The target is a PRC-barrel domain-containing protein from Methanobacterium.

Here is its sequence: MKVSEFLGKKVLDKNALELGKVSEMDIEPKKGLMESVIISTGEIAIRKNDLVVTSKDIAEVGDYVLLSIDKQTILDRIQEPEEEEPSKKRINLKKSE

And here is our starting nanobody, numbered sequentially along the chain: QVQLQESGGGLVQPGGSLRLSCAASGRTSSNNDDSWFRQAPGKEREFVAVAFSIINMNFYADSVQGRFTVSRDDAKNTVYLQMNSLKPEDTAVYYCAISEPTSPRYTYDYWGQGTQVTVSS

This is the structural model for those sequences.
């Protein structure tokens, strides 16, 4: 799958709740780790409402991205500072509109 | 519990090719992140390539981009690294590593023992 095919896909949580669309991917190239997949909820004025998941939270990718977790689990993570300090060199893959 | 075994290393002339294999057993999911790393004597281990299976996308270190290709054969539980246009600086022990969906974020929990690749005239 090309990056352009993945960006913009609609995202559903494990209960088929529509969360938004894939807007960005952050990959740490020196470690080969996918640090985050950013889900835009469509609220342009409030970027803090974007949802963050990792490849470990994705159950299936087809016409939609189906997550293995519910929205509340994602929201609980945003309220907890669990991120390690990011690498100085990161590949940010996003879809411009 | 995942166990990994690399094979396919050896001695090759500059410009040559090798295909490394990483046989995996005990996987709990097909949605792993499968990676290759390498370590030359006296140097830190460095990233080579990764296959993010759930999104079906591959990424490479700049030093190997266009020369190396990572791939998977899910039926055989095997990850491959095709190495073309080999150079002396590619000489290293090559390791495969897997991050499962249940692994802690930002980690590769399972590592092979490594296979030696030597590129020498």
């Amino acid at each position: 799958m090309k990056v352009s095919e993945f960006l913009g896909k609609k995202v559903l949580d494990k209960n088929a709740l529509e969360l938004g669309k894939v807007s960005e991917m952050d990959i740490e190239p020196k470690k080969g780790l996918m640090e985050s997949v950013i889900i835009s909820t469509g609220e342009i004025a409030i970027r803090k409402n974007d949802l963050v998941v990792t490849s470990k939270d994705i159950a299936e990718v087809g016409d939609y991205v189906l997550l293995s977790i519910d929205k509340q689990t994602i929201l609980d993570r945003i309220q907890e500072p669990e991120e390690e300090e990011p690498s100085k060199k990161r590949i940010n893959l996003k879809k411009s509109e | 519990q995942v166990q990994l075994q690399e094979s396919g290393g050896g001695l090759v002339q500059p410009g040559g090719s090798l295909r490394l294999s990483c046989a995996a057993s005990g996987r709990t999911s097909s949605n792993n992140d499968d990676s290759w790393f390498r370590q030359a004597p006296g140097k830190e281990r460095e990233f080579v390539a990764v296959a993010f299976s759930i999104i079906n996308m591959n990424f490479y270190a700049d030093s190997v981009q266009g020369r190396f290709t990572v791939s998977r054969d899910d039926a055989k539980n095997t990850v491959y690294l095709q190495m073309n246009s080999l150079k002396p600086e590619d000489t290293a022990v090559y390791y495969c590593a897997i991050s499962e969906p249940t692994s802690p974020r930002y980690t590769y929990d399972y590592w092979g023992q490594g296979t030696q690749v030597t590129v020498s005239s």

Every structure and binding effect that follows is a computed prediction, with no experiment behind it.

## Step 1: Positions 31, 50 and 108

We begin with three binder mutations: N to M at position 31, V to K at 50, and Y to M at 108. N31 grazes target A59, V50 rests on target G32, and Y108 hydrogen-bonds to that glycine's backbone while leaning on target L33.

Basically, the trio pushes predicted binding downward. No reliable pose emerges, and we can't divide the blame. The starting design stays as the parent, the best design so far, on which we build.

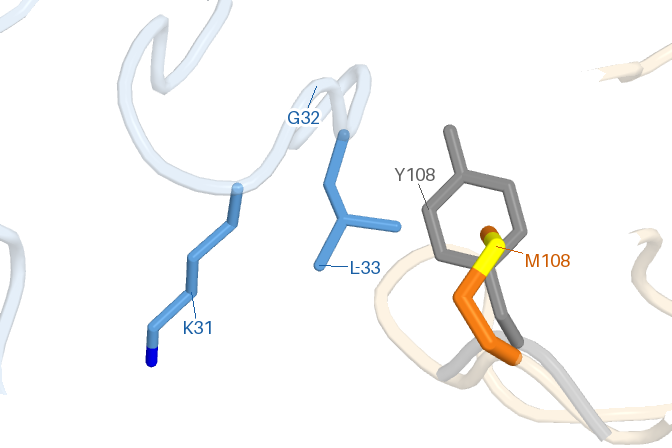
Y to M at position 108, overlaid on the parent's pose near target K31, G32 and L33, with the old side chain gray, the new one orange and target residues blue. These views use one predicted model apiece and draw its polar contacts as dashes; the description keeps to bonds found in a majority of the models.

## Step 2: Position 108

Now take Y to Q at position 108 alone, replacing the CDR3 ring beside target G32 and L33.

As for this mutation, the binder ends up binding worse in the prediction, and its placement is uncertain. Glutamine can hydrogen-bond too, but it probably lacks tyrosine's reach and broad packing face.

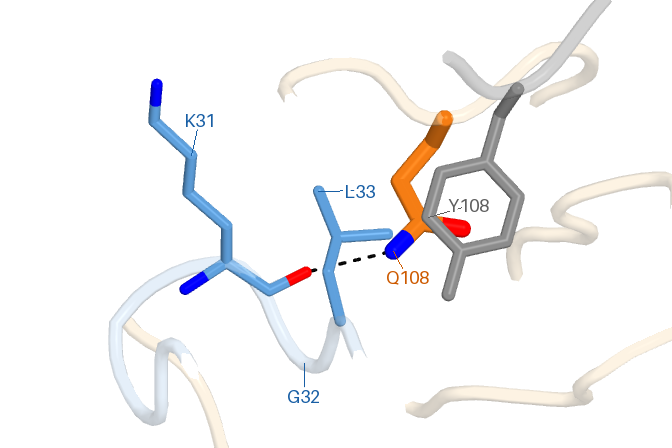
Y to Q at position 108, beside target K31, G32 and L33.

## Step 3: Position 55

In CDR2, we have I to L at position 55, where isoleucine nestles against target F6 and M34.

Set against the parent, the variant computes as roughly equivalent, so the parent stays. Leucine touches both partners, which suggests that either hydrophobic shape fits.

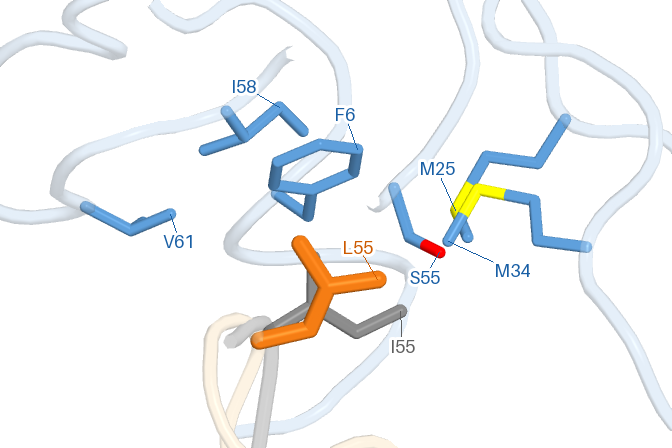
I to L at position 55, among target residues including F6 and M34.

## Step 4: Positions 33, 56 and 106

Next come D to N at position 33, N to G at 56, and Y to N at 106. D33 hydrogen-bonds to target S55, and N56 pairs backbone to backbone with target M1. Y106 lies against target E35 and bonds to its backbone.

This variant is predicted to associate less readily than the parent. With simultaneous changes and no dependable structure, the cause stays open.

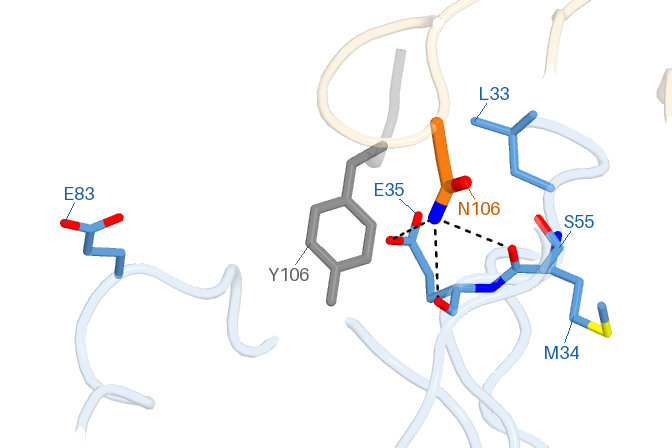
Y to N at position 106, near target L33, M34 and E35.

## Step 5: Position 50

Consider V to Y at position 50, where a small CDR2 side chain meets target G32.

The model says this weakens the interface, and it offers no firm pose. Glycine lets a partner come very close, so there may be no room for a ring.

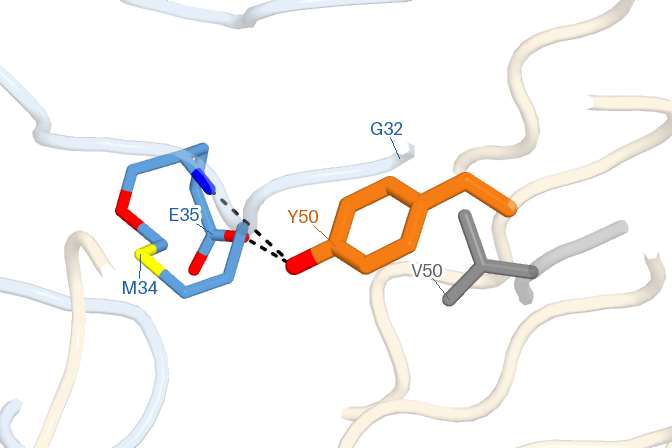
V to Y at position 50, with target G32, M34 and E35.

## Step 6: Position 54

Further along CDR2 is I to M at position 54. The isoleucine sits against target S55 and I58.

Basically, methionine pushes expected binding downward, leaving the docking in doubt. Perhaps a flexible chain fills this spot less snugly than a compact, branched one.

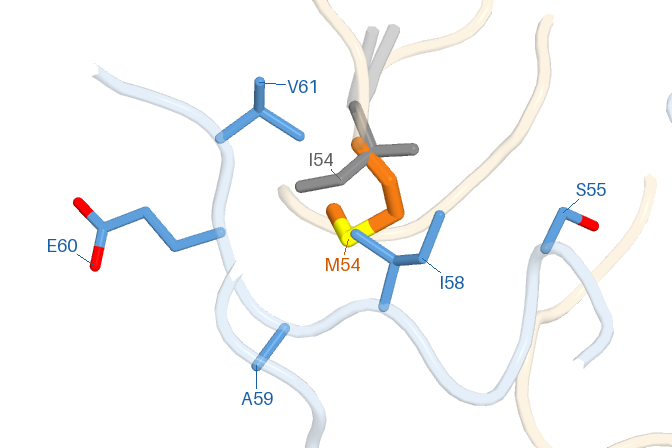
I to M at position 54, near target S55, I58 and V61.

## Step 7: Positions 55, 56 and 103

This step combines I to N at position 55, N to D at 56, and S to D at 103. On the target, I55 touches F6 and M34, N56 bonds to the M1 backbone, and S103 brushes K56.

As for this combination, modelled binding ends up worse, with no convincing pose. Polar asparagine on a greasy patch is one suspect, but it isn't isolated here.

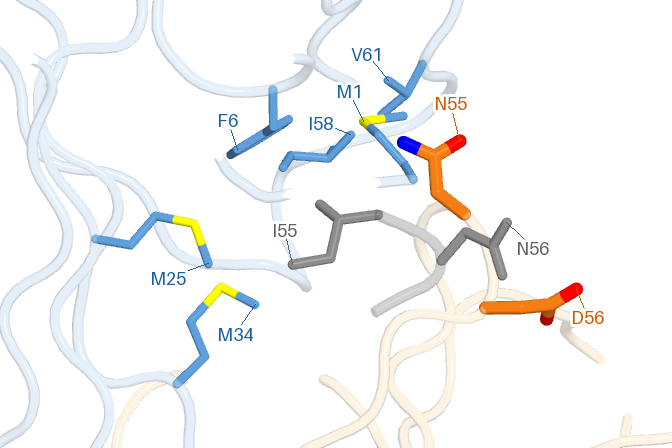
I to N at position 55 and N to D at 56, overlaid on the parent's pose near target M1, F6 and M34.

## Step 8: Position 103

Here is S to D at position 103 by itself, at the fringe of target K56.

Compared with the parent, it computes as worse, and the binder can't be placed reliably. You might expect an acid to suit a nearby lysine, but proximity doesn't guarantee a salt bridge. The contacts don't explain this loss.

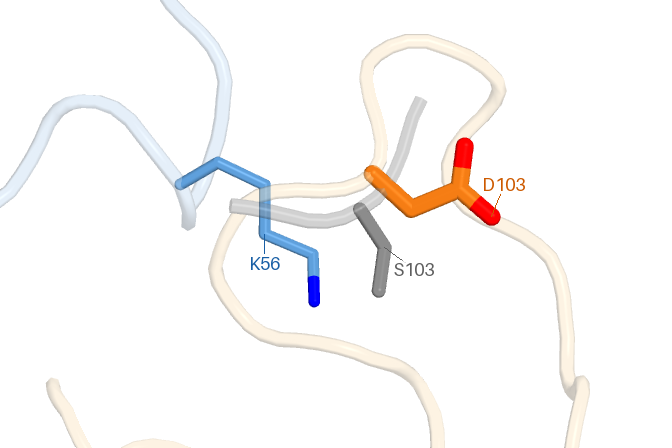
S to D at position 103, beside target K56.

## Step 9: Position 107

T to S at position 107 removes a methyl group from a CDR3 residue that only skims target L33.

The variant is expected to associate less readily, and its pose is unsettled. Such a faint contact explains little, though threonine's branching might help shape the loop.

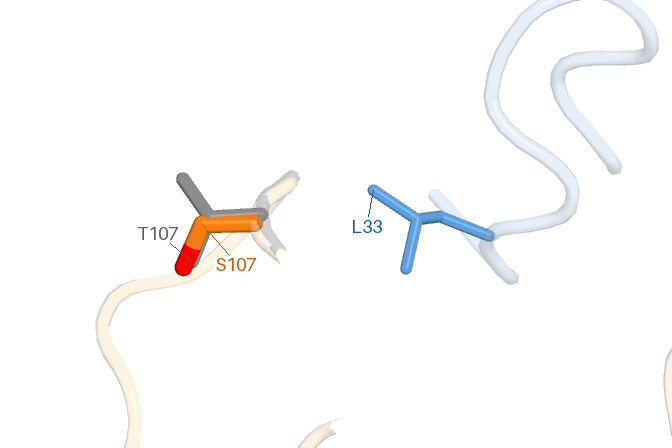
T to S at position 107, beside target L33.

## Step 10: Position 52

Back in CDR2, we try F to W at position 52. Phenylalanine presses against target I27, L33 and M34.

The model says tryptophan strengthens the interface, and this becomes the parent. W52 packs against target I27, G32 and M34 and hydrogen-bonds to the G32 backbone. The likely advantage is the indole NH, a donor that phenylalanine lacks.

The surroundings shift too. Binder F59 reaches target P29, and binder Y108 bonds to the backbone of target K31. Binder D33 and I54 let go of target S55, while binder R105 no longer sits near the like charge of target R77.

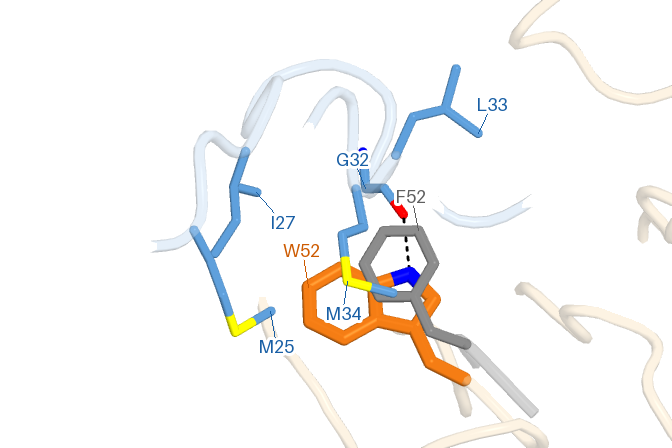
F to W at position 52, among target M25, I27, G32, L33 and M34.

## Step 11: Positions 56, 101 and 106

Now we make N to G at position 56, P to Y at 101, and Y to N at 106. N56 has its backbone bond to target M1, P101 grazes target K56, and Y106 by now only brushes target L33 and E35.

Basically, the set pushes predicted binding upward, and all three carry forward. G56 keeps the backbone bond, which needs no side chain. Y101 lies against target K56 and makes a backbone hydrogen bond with it. N106 meets target L33 and bonds to the backbone of target M34.

A closer CDR3 fit plausibly helps, but no single mutation gets the credit. Two of them were in step 4's losing set, so the parent or the accompanying mutation seems to matter.

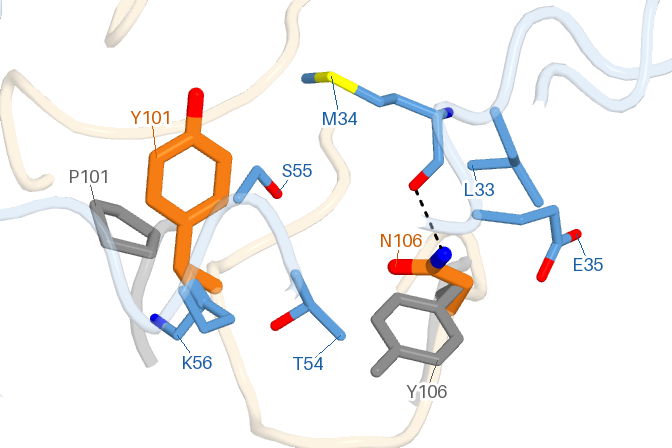
Y to N at position 106 and P to Y at 101, near target L33, M34 and K56.

## Step 12: Position 100

E to K at position 100 reverses a charge in light contact with target K56.

As for the reversal, the binder ends up with about the same predicted binding, and we keep the parent. K100 makes a backbone hydrogen bond with target K56, and binder I55 picks up target M25. Charge here apparently matters little.

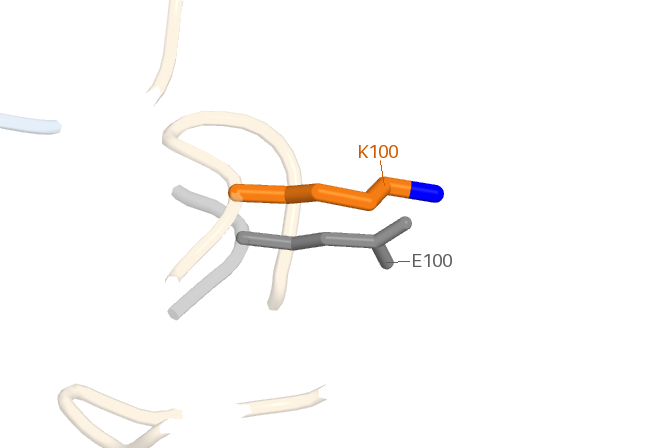
E to K at position 100, with no target residue close enough to draw.

## Step 13: Position 52

Next is W to F at position 52. In this parent, tryptophan touches target M25, I27, G32 and M34 and bonds to the G32 backbone.

Against the parent, the reversion computes as worse. Phenylalanine loses that bond and the M25 contact, although binder R105 gains a backbone bond with target K56. This supports the idea that tryptophan's donor and larger ring suit the site.

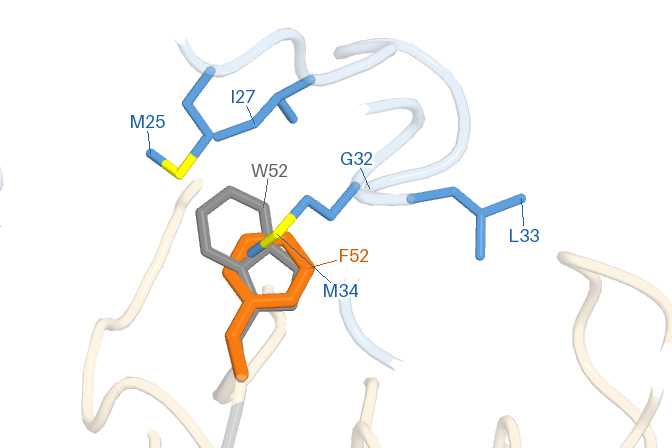
W to F at position 52, among target M25, I27, G32, L33 and M34.

## Step 14: Position 102

T to V at position 102 trades a hydroxyl for a methyl on a residue that scarcely reaches target K56.

The variant is predicted to associate about as readily as the parent, which stays. Valine makes no lasting target contact, so this side chain probably contributes little.

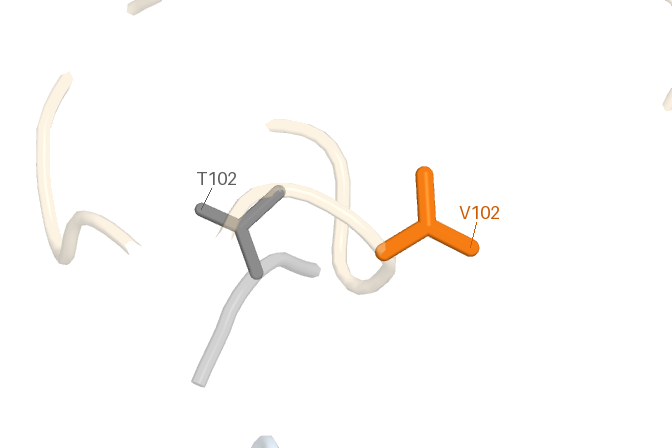
T to V at position 102, with the parent overlaid on the new pose and no target residue near enough to draw.

## Step 15: Position 107

Now comes T to D at position 107, where threonine lightly touches target L33.

The model says this leaves the interface about as strong, so threonine stays. D107 forms a salt bridge with target K31, while binder F59 loses target P29, and the two may cancel. Aspartate also lacks threonine's beta branch, so branching alone can't explain the serine result.

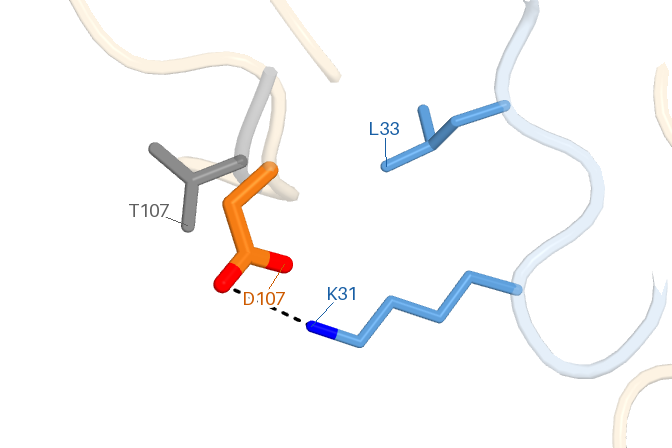
T to D at position 107, beside target K31 and L33.

## Step 16: Position 31

In CDR1, we make N to K at position 31. The asparagine currently has no steady partner on the target.

Basically, lysine pushes computed binding upward, and it joins the parent. Binder K31 hydrogen-bonds to the backbone of target A59, and binder R105 gains a backbone bond with target K56. The longer side chain probably spans a gap that asparagine can't.

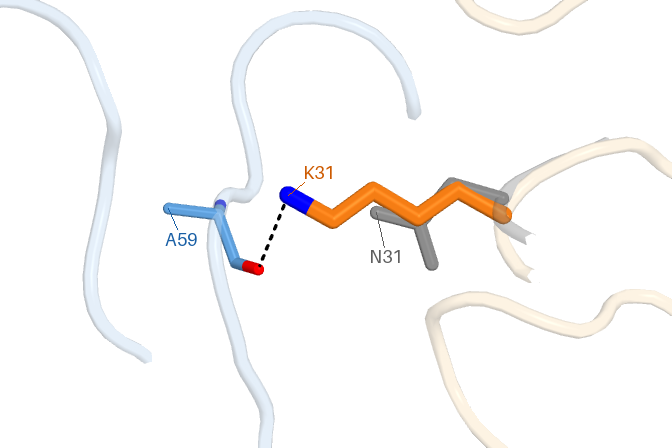
N to K at binder position 31, beside target A59.

## Step 17: Position 55

We revisit I to L at position 55, where isoleucine now touches target F6, M34 and V61.

As for leucine, the binder again ends up predicted to bind about as well, and the parent stands. L55 keeps F6 and M34 but loses V61. Binder M57 gains target M1, while binder W52 loses target M25. The patch seems to tolerate modest repacking.

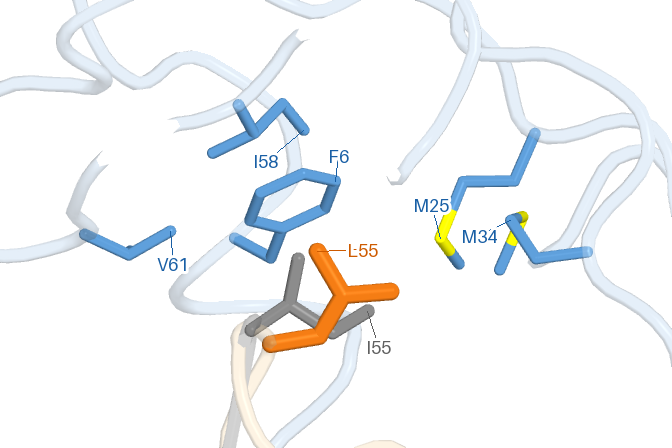
I to L at position 55, among target F6, M25, M34, I58 and V61.

## Step 18: Position 99

Take S to V at position 99, a CDR3 residue in glancing contact with target K56.

Relative to the parent, the prediction is worse, so serine stays. Valine only skims target L33 and K56, but contacts move elsewhere. Binder I55 trades target V61 for M25, and binder M57 and F59 lose target F6 and G32 respectively. Binder I54 gains target S55, and binder N106 bonds to target E35. Valine's bulk may nudge the loops into a poorer fit.

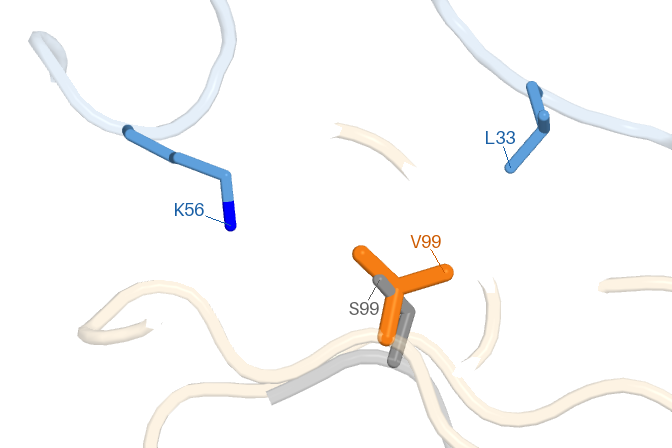
S to V at position 99, near target L33 and K56.

## The resulting design

The best design is the one from step 16, and it is predicted to bind far better than the start. It carries N to K at position 31, F to W at 52, N to G at 56, P to Y at 101, and Y to N at 106.

Here is its sequence: QVQLQESGGGLVQPGGSLRLSCAASGRTSSKNDDSWFRQAPGKEREFVAVAWSIIGMNFYADSVQGRFTVSRDDAKNTVYLQMNSLKPEDTAVYYCAISEYTSPRNTYDYWGQGTQVTVSS

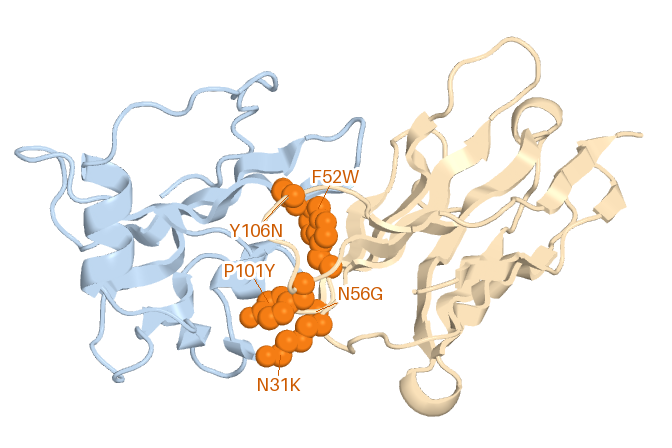
The whole final complex, with the target pale blue, the binder pale orange and the side chains that differ from the start as orange spheres.

So what does this target want? The predictions favor a hydrophobic CDR2, with tryptophan at 52 covering target M25, I27 and M34 while bonding to the G32 backbone. Around it, they favor a small valine at 50, isoleucine at 54, and isoleucine or leucine at 55. Binder M57 and F59 and framework F37 and F47 extend the packing, though none is varied here.

They also favor hydrogen bonds to the target's backbone: a long lysine at binder position 31, tyrosine at 108 and, as a set, glycine at 56, tyrosine at 101 and asparagine at 106. Binder positions 100 and 102 look more forgiving.

In the parents tested, the predictions argue against a bulky ring at 50, phenylalanine at 52, methionine at 54, valine at 99, aspartate at 103, serine at 107 and glutamine at 108. Adding an acid near a target lysine brings no predicted gain. What the predictions favor is close packing, joined to hydrogen bonds that reach the target's backbone.